# Fitting a helical minibinder to a bacterial acyltransferase

The site on this bacterial acyltransferase posed a problem of mixed chemistry. Nonpolar side chains lay among glutamates, lysines, histidines and glutamines, so a binder had to cover greasy surface while satisfying the polar groups beside it. All structures and binding effects described here were computed, not measured.

Target sequence: MIDLTNHTLGKTDQLLEVDLKEDLQQLILTMSQQAKQRILIFSHHLEQCLFDNDELYEALKLLAIKNQRTHIHILLQDIKPITTKGHRLLKLARRISSHISIKLTAKEHQDIFETFLIFDNSAYILHTHPERYDALGNFYDPLKTKHLSEQFEEIWQRGIVDSSLRRLSL

Starting binder: VDREQALRDYEELERIRREIRRLLHRLLFTNDEEEYERVKAEYYRALEQFYALYDKMKEAARAAQ

Backbone model:
Amino acid sequence: MIDLTNHTLGKTDQLLEVDLKEDLQQLILTMSQQAKQRILIFSHHLEQCLFDNDELYEALKLLAIKNQRTHIHILLQDIKPITTKGHRLLKLARRISSHISIKLTAKEHQDIFETFLIFDNSAYILHTHPERYDALGNFYDPLKTKHLSEQFEEIWQRGIVDSSLRRLSL
Amino acid sequence: VDREQALRDYEELERIRREIRRLLHRLLFTNDEEEYERVKAEYYRALEQFYALYDKMKEAARAAQ
């Protein structure tokens, strides 16, 4: 397993390359635990092996309730897996909907399998192959993070809030 | 107006979507600022082409009701 004990979000400029599921899981969790402002997730279907676990759930919950301006935005290509099979982060988003939002990509951005995550304004994870665990990451790369953020926000702006993502009403 | 034109429009829309995906991939993986800005301009033009055709197809479908 990758050792991230000396990596600090917003400070450590070191390009990381991972190719094992357990290392990618640890990278996502460690950056999520250190985030202070925001987490942006562009994913195909919020893959359960990477995102549906108690440790990540708790990290995102703590960020979402930390203060008035924190937010978590999740932008997905396909919402059916999480709405039909369940997902801890979908439950969390429904509970804390003022800070955690999930959208589906619009038609012009369908069938994109690249995955990337943004943490605060200077850290990222960029998944390089949709069917493998190969990824790049850096705890501090403001320029790359700015570029990824621009693309996330462009797609997010046109994203769709599907009715199946909402809490069941009574 | 006719089925052949509708099929051509659909095929063109799918071609533009493939171009959007290709351009987005380049934007995500380039580390060169000049390439990023050049490809971003191409990407926005492809999005404009997509919206123009998509809106045309929606109006044609509505008029055929």
């Amino acid at each position: 397993m990758i050792d991230l004990t000396n990596h600090t979000l917003g400070k450590t400029d070191q390009l990381l390359e991972v190719d094992l599921k357990e290392d990618l899981q640890q990278l996502i969790l460690t950056m999520s635990q250190q985030a202070k402002q925001r987490i942006l997730i562009f994913s195909h279907h919020l893959e359960q092996c990477l995102f549906d676990n108690d440790e990540l759930y708790e990290a995102l919950k703590l960020l979402a309730i930390k203060n008035q301006r924190t937010h978590i935005h999740i932008l997905l290509q396909d919402i059916k897996p999480i709405t039909t099979k369940g997902h801890r982060l979908l439950k969390l988003a429904r509970r804390i909907s003022s800070h955690i939002s999930i959208k589906l990509t619009a038609k012009e951005h369908q069938d994109i399998f690249e995955t990337f995550l943004i943490f605060d304004n200077s850290a990222y994870i960029l998944h390089t192959h949709p069917e493998r665990y190969d990824a790049l990451g850096n705890f501090y790369d403001p320029l790359k993070t700015k570029h990824l953020s621009e693309q996330f926000e462009e797609i997010w702006q046109r994203g769709i809030v599907d009715s199946s993502l909402r809490r069941l009403s009574l | 107006v006719d089925r052949e034109q509708a099929l051509r429009d659909y095929e063109e829309l799918e071609r533009i979507r493939r171009e959007i995906r290709r351009l987005l991939h380049r934007l995500l993986f380039t580390n060169d600022e000049e390439e990023y800005e050049r490809v971003k301009a191409e990407y926005y033009r492809a999005l404009e082409q997509f919206y123009a055709l998509y809106d045309k197809m929606k109006e044609a479908a509505r008029a055929a009701q």

The binder had 65 residues, so every residue numbered above 100 belongs to the target. The binder's first helix lay against a target loop and reached the strand residues F116 and L126. Its second ran along the target helix bearing H147, E150 and E154, toward the loop residues K107 and E108. Each mutant was made from the running best, initially the starting binder, and compared with it.

## 1. L28V

The L28V mutant showed a large loss in predicted binding relative to the running best. On the first helix, leucine had nestled among the target's E114, F116, L148 and Q151, with its backbone hydrogen-bonded to K144. Valine yielded no reliable complex to inspect. Being shorter and branched near the backbone, it probably could not fill the same hollow. Leucine stayed.

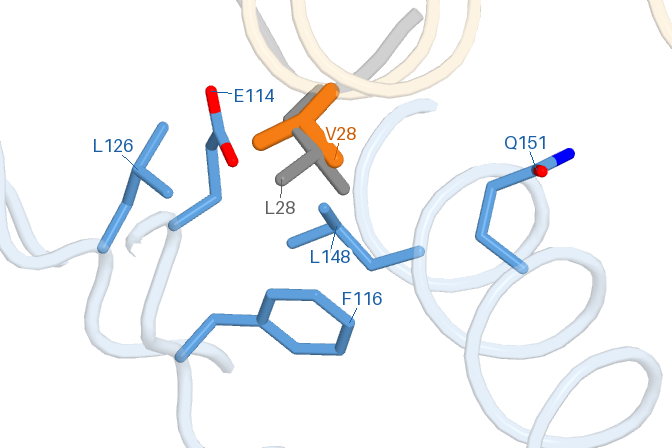
L28V, with the old side chain in gray, the new one in orange, and target residues E114, F116, L126, L148 and Q151 in blue. Here and below, any dashes link polar atoms that lie close in one sampled model; only those that persist from model to model count as bonds in the text.

## 2. Y51I and Y54E

Together, Y51I and Y54E severely hindered modelled binding. On the second helix, Y51 had rested against the target's E108 and R158 and hydrogen-bonded to both, while Y54 had touched K107. The mutant could not be placed with confidence. Isoleucine cannot make those side-chain hydrogen bonds, but the paired swaps left the blame unassigned. Neither was kept.

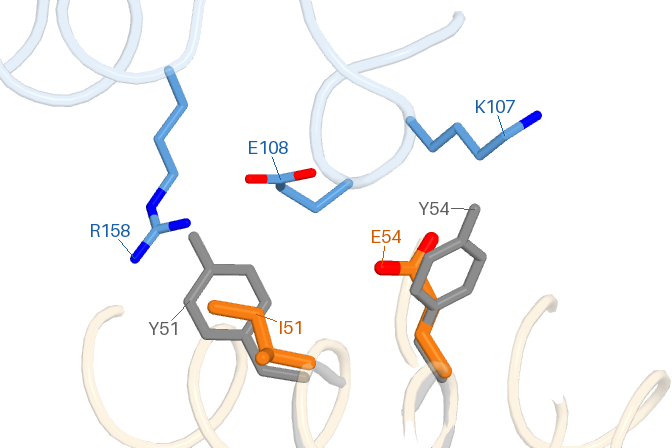
Y51I and Y54E overlaid on the earlier pose, beside target K107, E108 and R158.

## 3. Y36L

With Y36L, the complex was predicted to form far less readily. This second-helix tyrosine had leaned on the target's H147 and hydrogen-bonded to its backbone, as well as to E150 and Q151. No dependable arrangement emerged with leucine, whose purely nonpolar side chain presumably could not sustain that network. The swap was dropped.

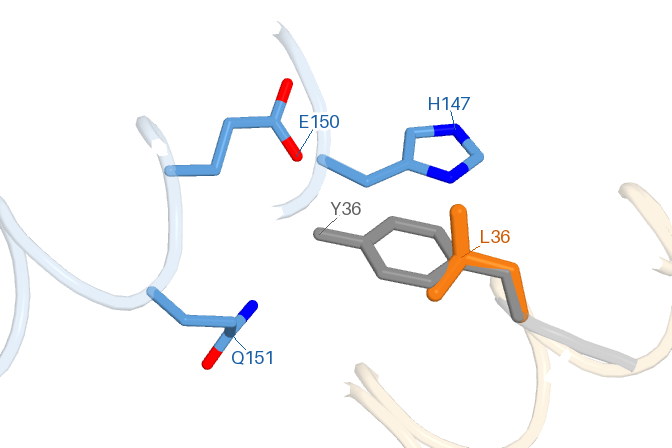
Y36L overlaid on the earlier pose, near target H147, E150 and Q151.

## 4. F50Y

For F50Y, computed binding was up. Phenylalanine, on the second helix, had lain against the target's K107 and E108, whereas tyrosine kept only E108. Elsewhere, binder H25 settled against target E114, and binder Y54 lost touch with K107. The added hydroxyl showed no hydrogen bond to the target, so the contacts did not clearly explain the gain. This mutant became the running best.

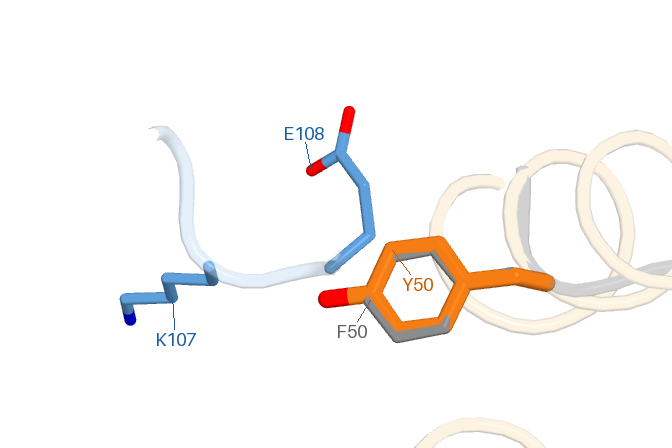
F50Y beside target K107 and E108.

## 5. Y50F and Y54D

Combining Y50F with Y54D gave a predicted gain over the running best. The restored phenylalanine again met the target's K107 and E108. One helical turn along, aspartate replaced a tyrosine that had no consistent partner and formed a salt bridge with K107, although binder K58 now brought its own positive charge close to that lysine.

This mutant differed from the start only by Y54D, so that swap accounted for its advantage over the start, probably through charge pairing. F50 and D54 were carried forward.

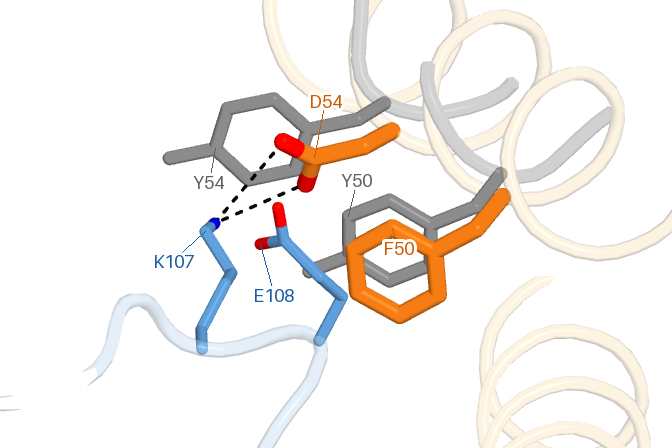
Y50F and Y54D with target K107 and E108.

## 6. L47V

For this binder, L47V hindered predicted binding. Leucine had extended from the second helix to the target's E108, but valine only grazed R158, and binder Y51 lost its hydrogen bond to that arginine. New contacts from binder I20 to E108 and H109, and a salt bridge from R21 to D111, did not compensate. Leucine's longer reach seemed to matter, and it was retained.

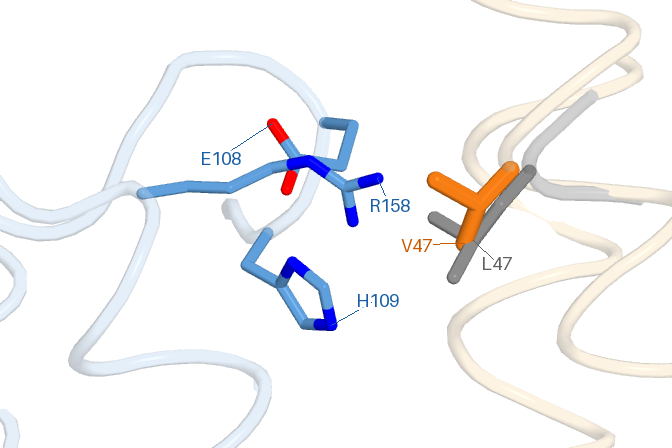
L47V near target E108, H109 and R158.

## 7. F29Y

After F29Y, the complex was expected to form about as readily as before. At the end of the first helix, phenylalanine had touched the target's E114, L126 and T128. Tyrosine stayed against L126 and hydrogen-bonded to T128, apparently an even trade of packing for a polar bond. The running best kept F29.

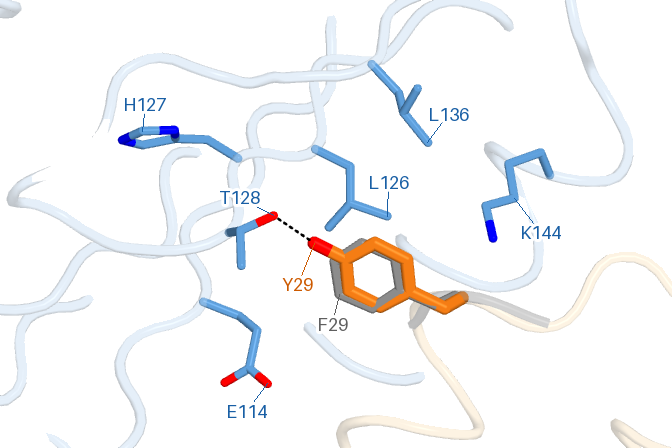
F29Y among target residues including E114, L126 and T128.

## 8. E33R

The prediction for E33R was that binding was sharply down. Glutamate, early in the second helix, had hydrogen-bonded to the target's H147, and the arginine mutant had no trustworthy placement. The swap removed a hydrogen-bond acceptor and may also have put positive charge too near target K144. It was discarded.

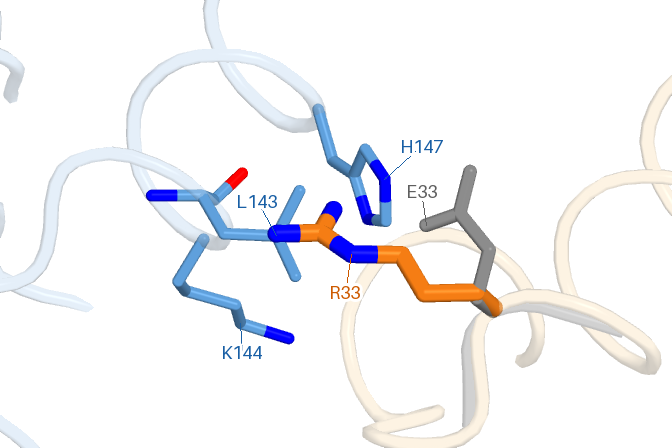
E33R overlaid on the earlier pose, with target L143, K144 and H147.

## 9. L28N

The L28N mutant suffered a large loss in modelled binding. Leucine had sat against the target's E114, F116 and L148, but with asparagine the binder's position was uncertain. Asparagine resembles leucine in outline yet is polar and costly to bury. Taken with the valine result, this suggested that the hollow called for both reach and nonpolar character. L28 remained.

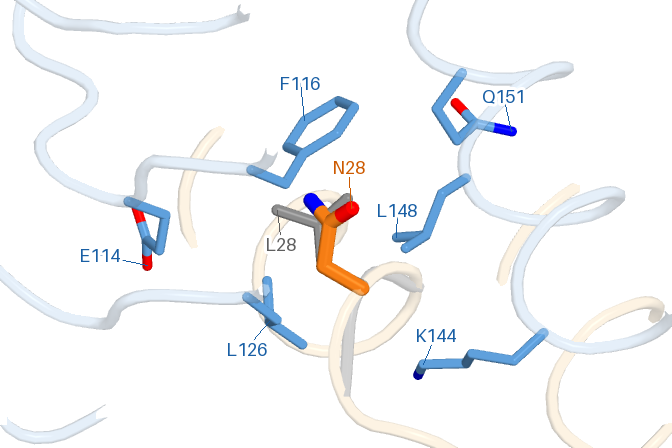
L28N overlaid on the earlier pose, among target residues including E114, F116 and L148.

## 10. R17K

R17K was essentially neutral for predicted binding. On the first helix, arginine had hydrogen-bonded to the backbone of the target's K107, and lysine bonded to Q110 instead. This loop seemed able to offer a partner to either long, positive side chain. The swap was not adopted.

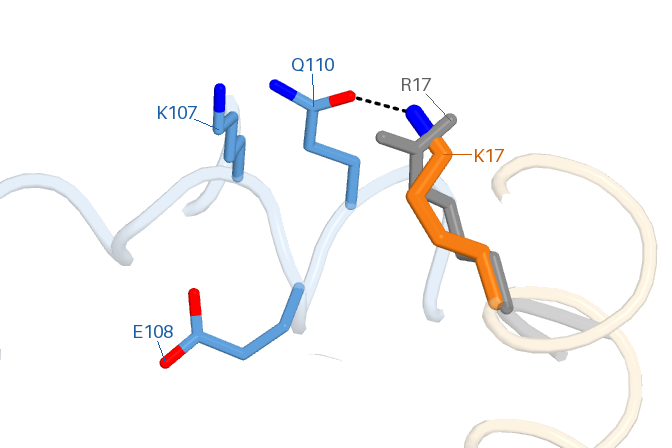
R17K beside target K107, E108 and Q110.

## 11. T30V

With T30V, the modelled complex formed about as readily. In the loop between the binder's helices, threonine had made a backbone hydrogen bond to the target's K144. Valine only brushed that lysine, while binder L28 gained contact with L126. The hydrogen bond may have been worth little, or the new packing may have offset its loss. T30 stayed.

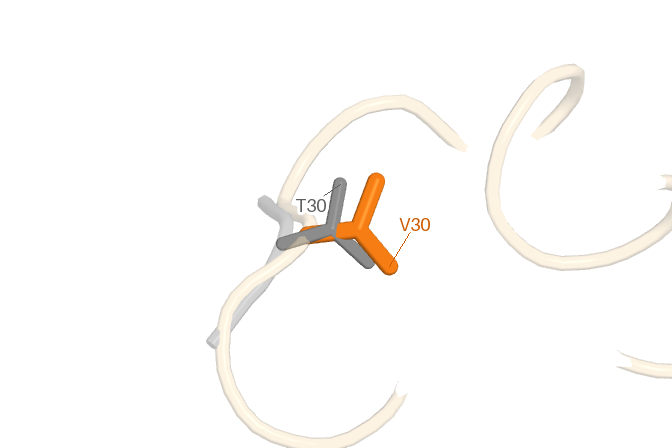
T30V, with no target residue near enough to be drawn.

## 12. N31Y and K40E

For N31Y with K40E, predicted binding was far down. Binder N31, in the loop, had made only glancing contact with the target's K144, while K40, on the second helix, had formed a salt bridge with E150. No credible complex emerged. Turning that attraction into repulsion was a plausible cause, though a bulky tyrosine in the loop could also have contributed. Both swaps were dropped.

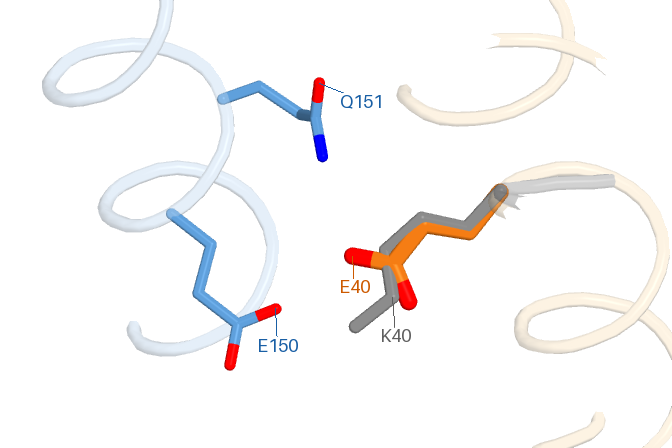
K40E overlaid on the earlier pose, near target E150 and Q151.

## 13. Y43K

The Y43K mutant brought a gain in computed binding over the running best. Tyrosine, midway along the second helix, had hydrogen-bonded to the target's H109. Lysine kept such a bond, lay against H109, and added a hydrogen bond to Q151 and a salt bridge with E154. Binder L24 also reached I155, and L28 reached L126.

A flexible chain with a positive tip probably suited this spot because it could engage the target's loop and acidic helix at once. This mutant became the running best.

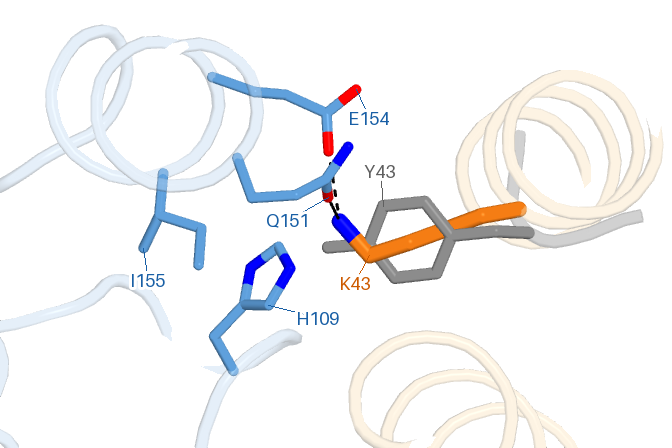
Y43K with target H109, Q151, E154 and I155.

## 14. Y36E

Y36E greatly hindered predicted binding. Glutamate still touched and hydrogen-bonded to the target's H147, but it lost tyrosine's bonds to E150 and Q151 and set a negative charge beside E150. Binder R21, L24 and L28 also lost contacts, though R17 gained some, including a salt bridge with D111. Since leucine had also fared badly, the position seemed to favor a ring carrying a neutral hydrogen-bond donor. Tyrosine was retained.

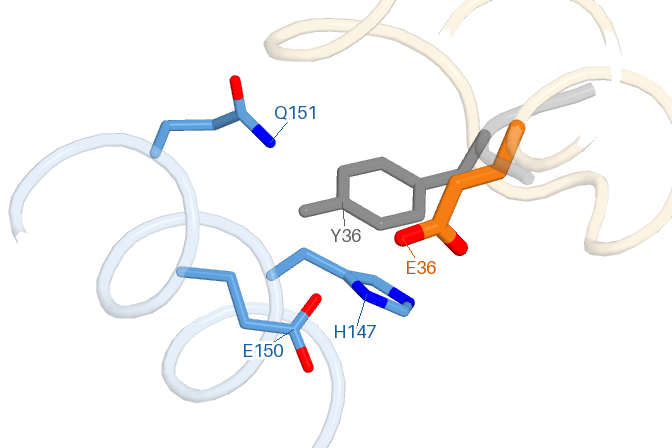
Y36E beside target H147, E150 and Q151.

## 15. L27Q and K43Y

With L27Q and K43Y, the complex was expected to form much less readily. On the first helix, glutamine preserved leucine's contact with the target's Q151 and added a hydrogen bond. Tyrosine at 43 still bonded to H109 and touched E154, but the salt bridge and lysine's bond to Q151 were gone. Binder L24 also lost I155, and L28 lost L148. Undoing Y43K probably explained part of the drop, leaving the share of L27Q unknown. Neither swap was kept.

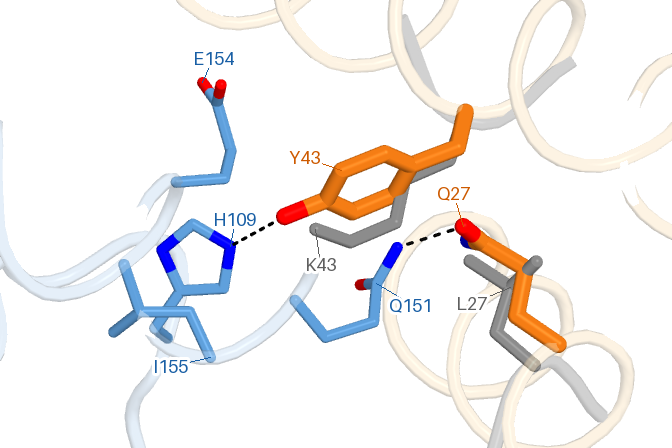
K43Y and L27Q with target H109, Q151, E154 and I155.

## 16. L27Q and F29M

For L27Q paired with F29M, modelled binding was down. Glutamine again lay against the target's Q151, this time without a hydrogen bond. Methionine kept phenylalanine's contact with T128 but not L126. Binder L28 traded L126 for Q151, L24 lost I155, and R21 lost its bond to the Q110 backbone. Looser nonpolar packing was a reasonable explanation, though neither swap was tested alone. The running best stood.

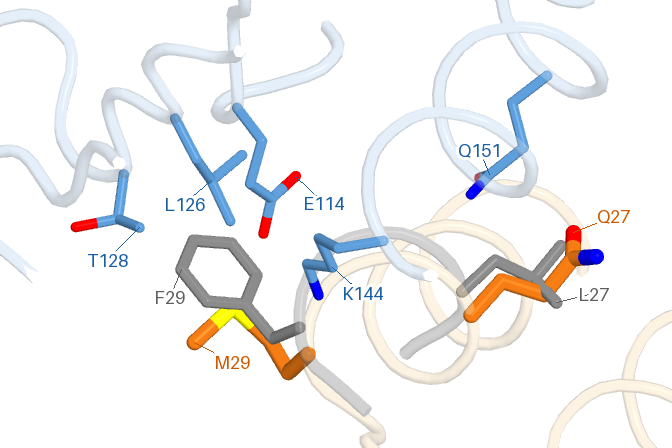
F29M and L27Q among target residues including L126, T128 and Q151.

## 17. Y51R

The Y51R mutant was roughly at parity with the running best in predicted binding. Like tyrosine, arginine lay along the target's E108 and R158. It replaced the hydrogen bonds with a salt bridge to E108 while bringing positive charge near R158, effects that may have cancelled. Y51 stayed.

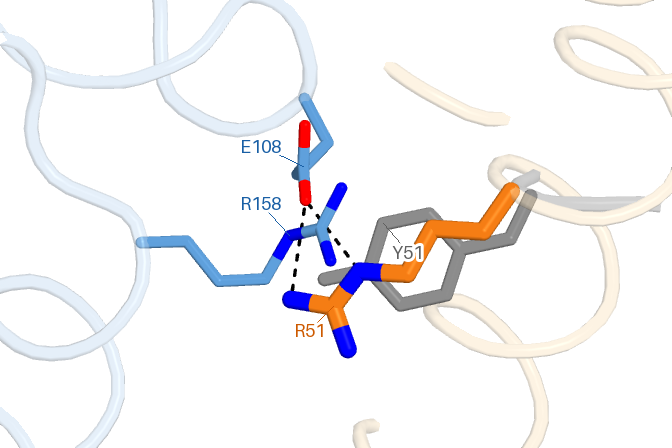
Y51R beside target E108 and R158.

## The final design and what the target favored

The best design overall was mutant 13, which differed from the start by Y43K and Y54D and was predicted to bind far better.

Final binder: VDREQALRDYEELERIRREIRRLLHRLLFTNDEEEYERVKAEKYRALEQFYALDDKMKEAARAAQ

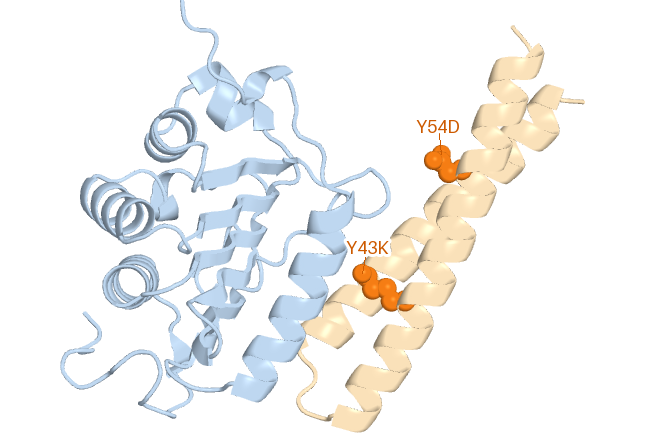
The final complex, with the target in pale blue, the binder in pale orange, and the side chains changed by Y43K and Y54D as orange spheres.

The predictions favored a binder anchored by L28, a nonpolar side chain long enough to reach the target's F116 and L148, and by Y36, a hydrogen-bonding ring against H147, E150 and Q151. Around these anchors they favored complementary charge, with binder K43 facing E154 and D54 facing K107. They also supported keeping E33 as a partner for H147, leucine at 47 and, on the weaker evidence of paired swaps, L27 and K40.

There was room for lysine at binder position 17, tyrosine at 29, valine at 30 and arginine at 51. Tyrosine at 50 improved the starting binder's predicted binding but was never combined with D54.

The predictions argued against shortening L28 or L47, making position 28 polar, and replacing Y36 with an aliphatic or acidic side chain. They also disfavored reversing the charge at 33, and possibly at 40. Like charges appeared tolerable where a salt bridge came with them, as near the target's K107 and R158, but both mutants that put an acid opposite E150 fared far worse.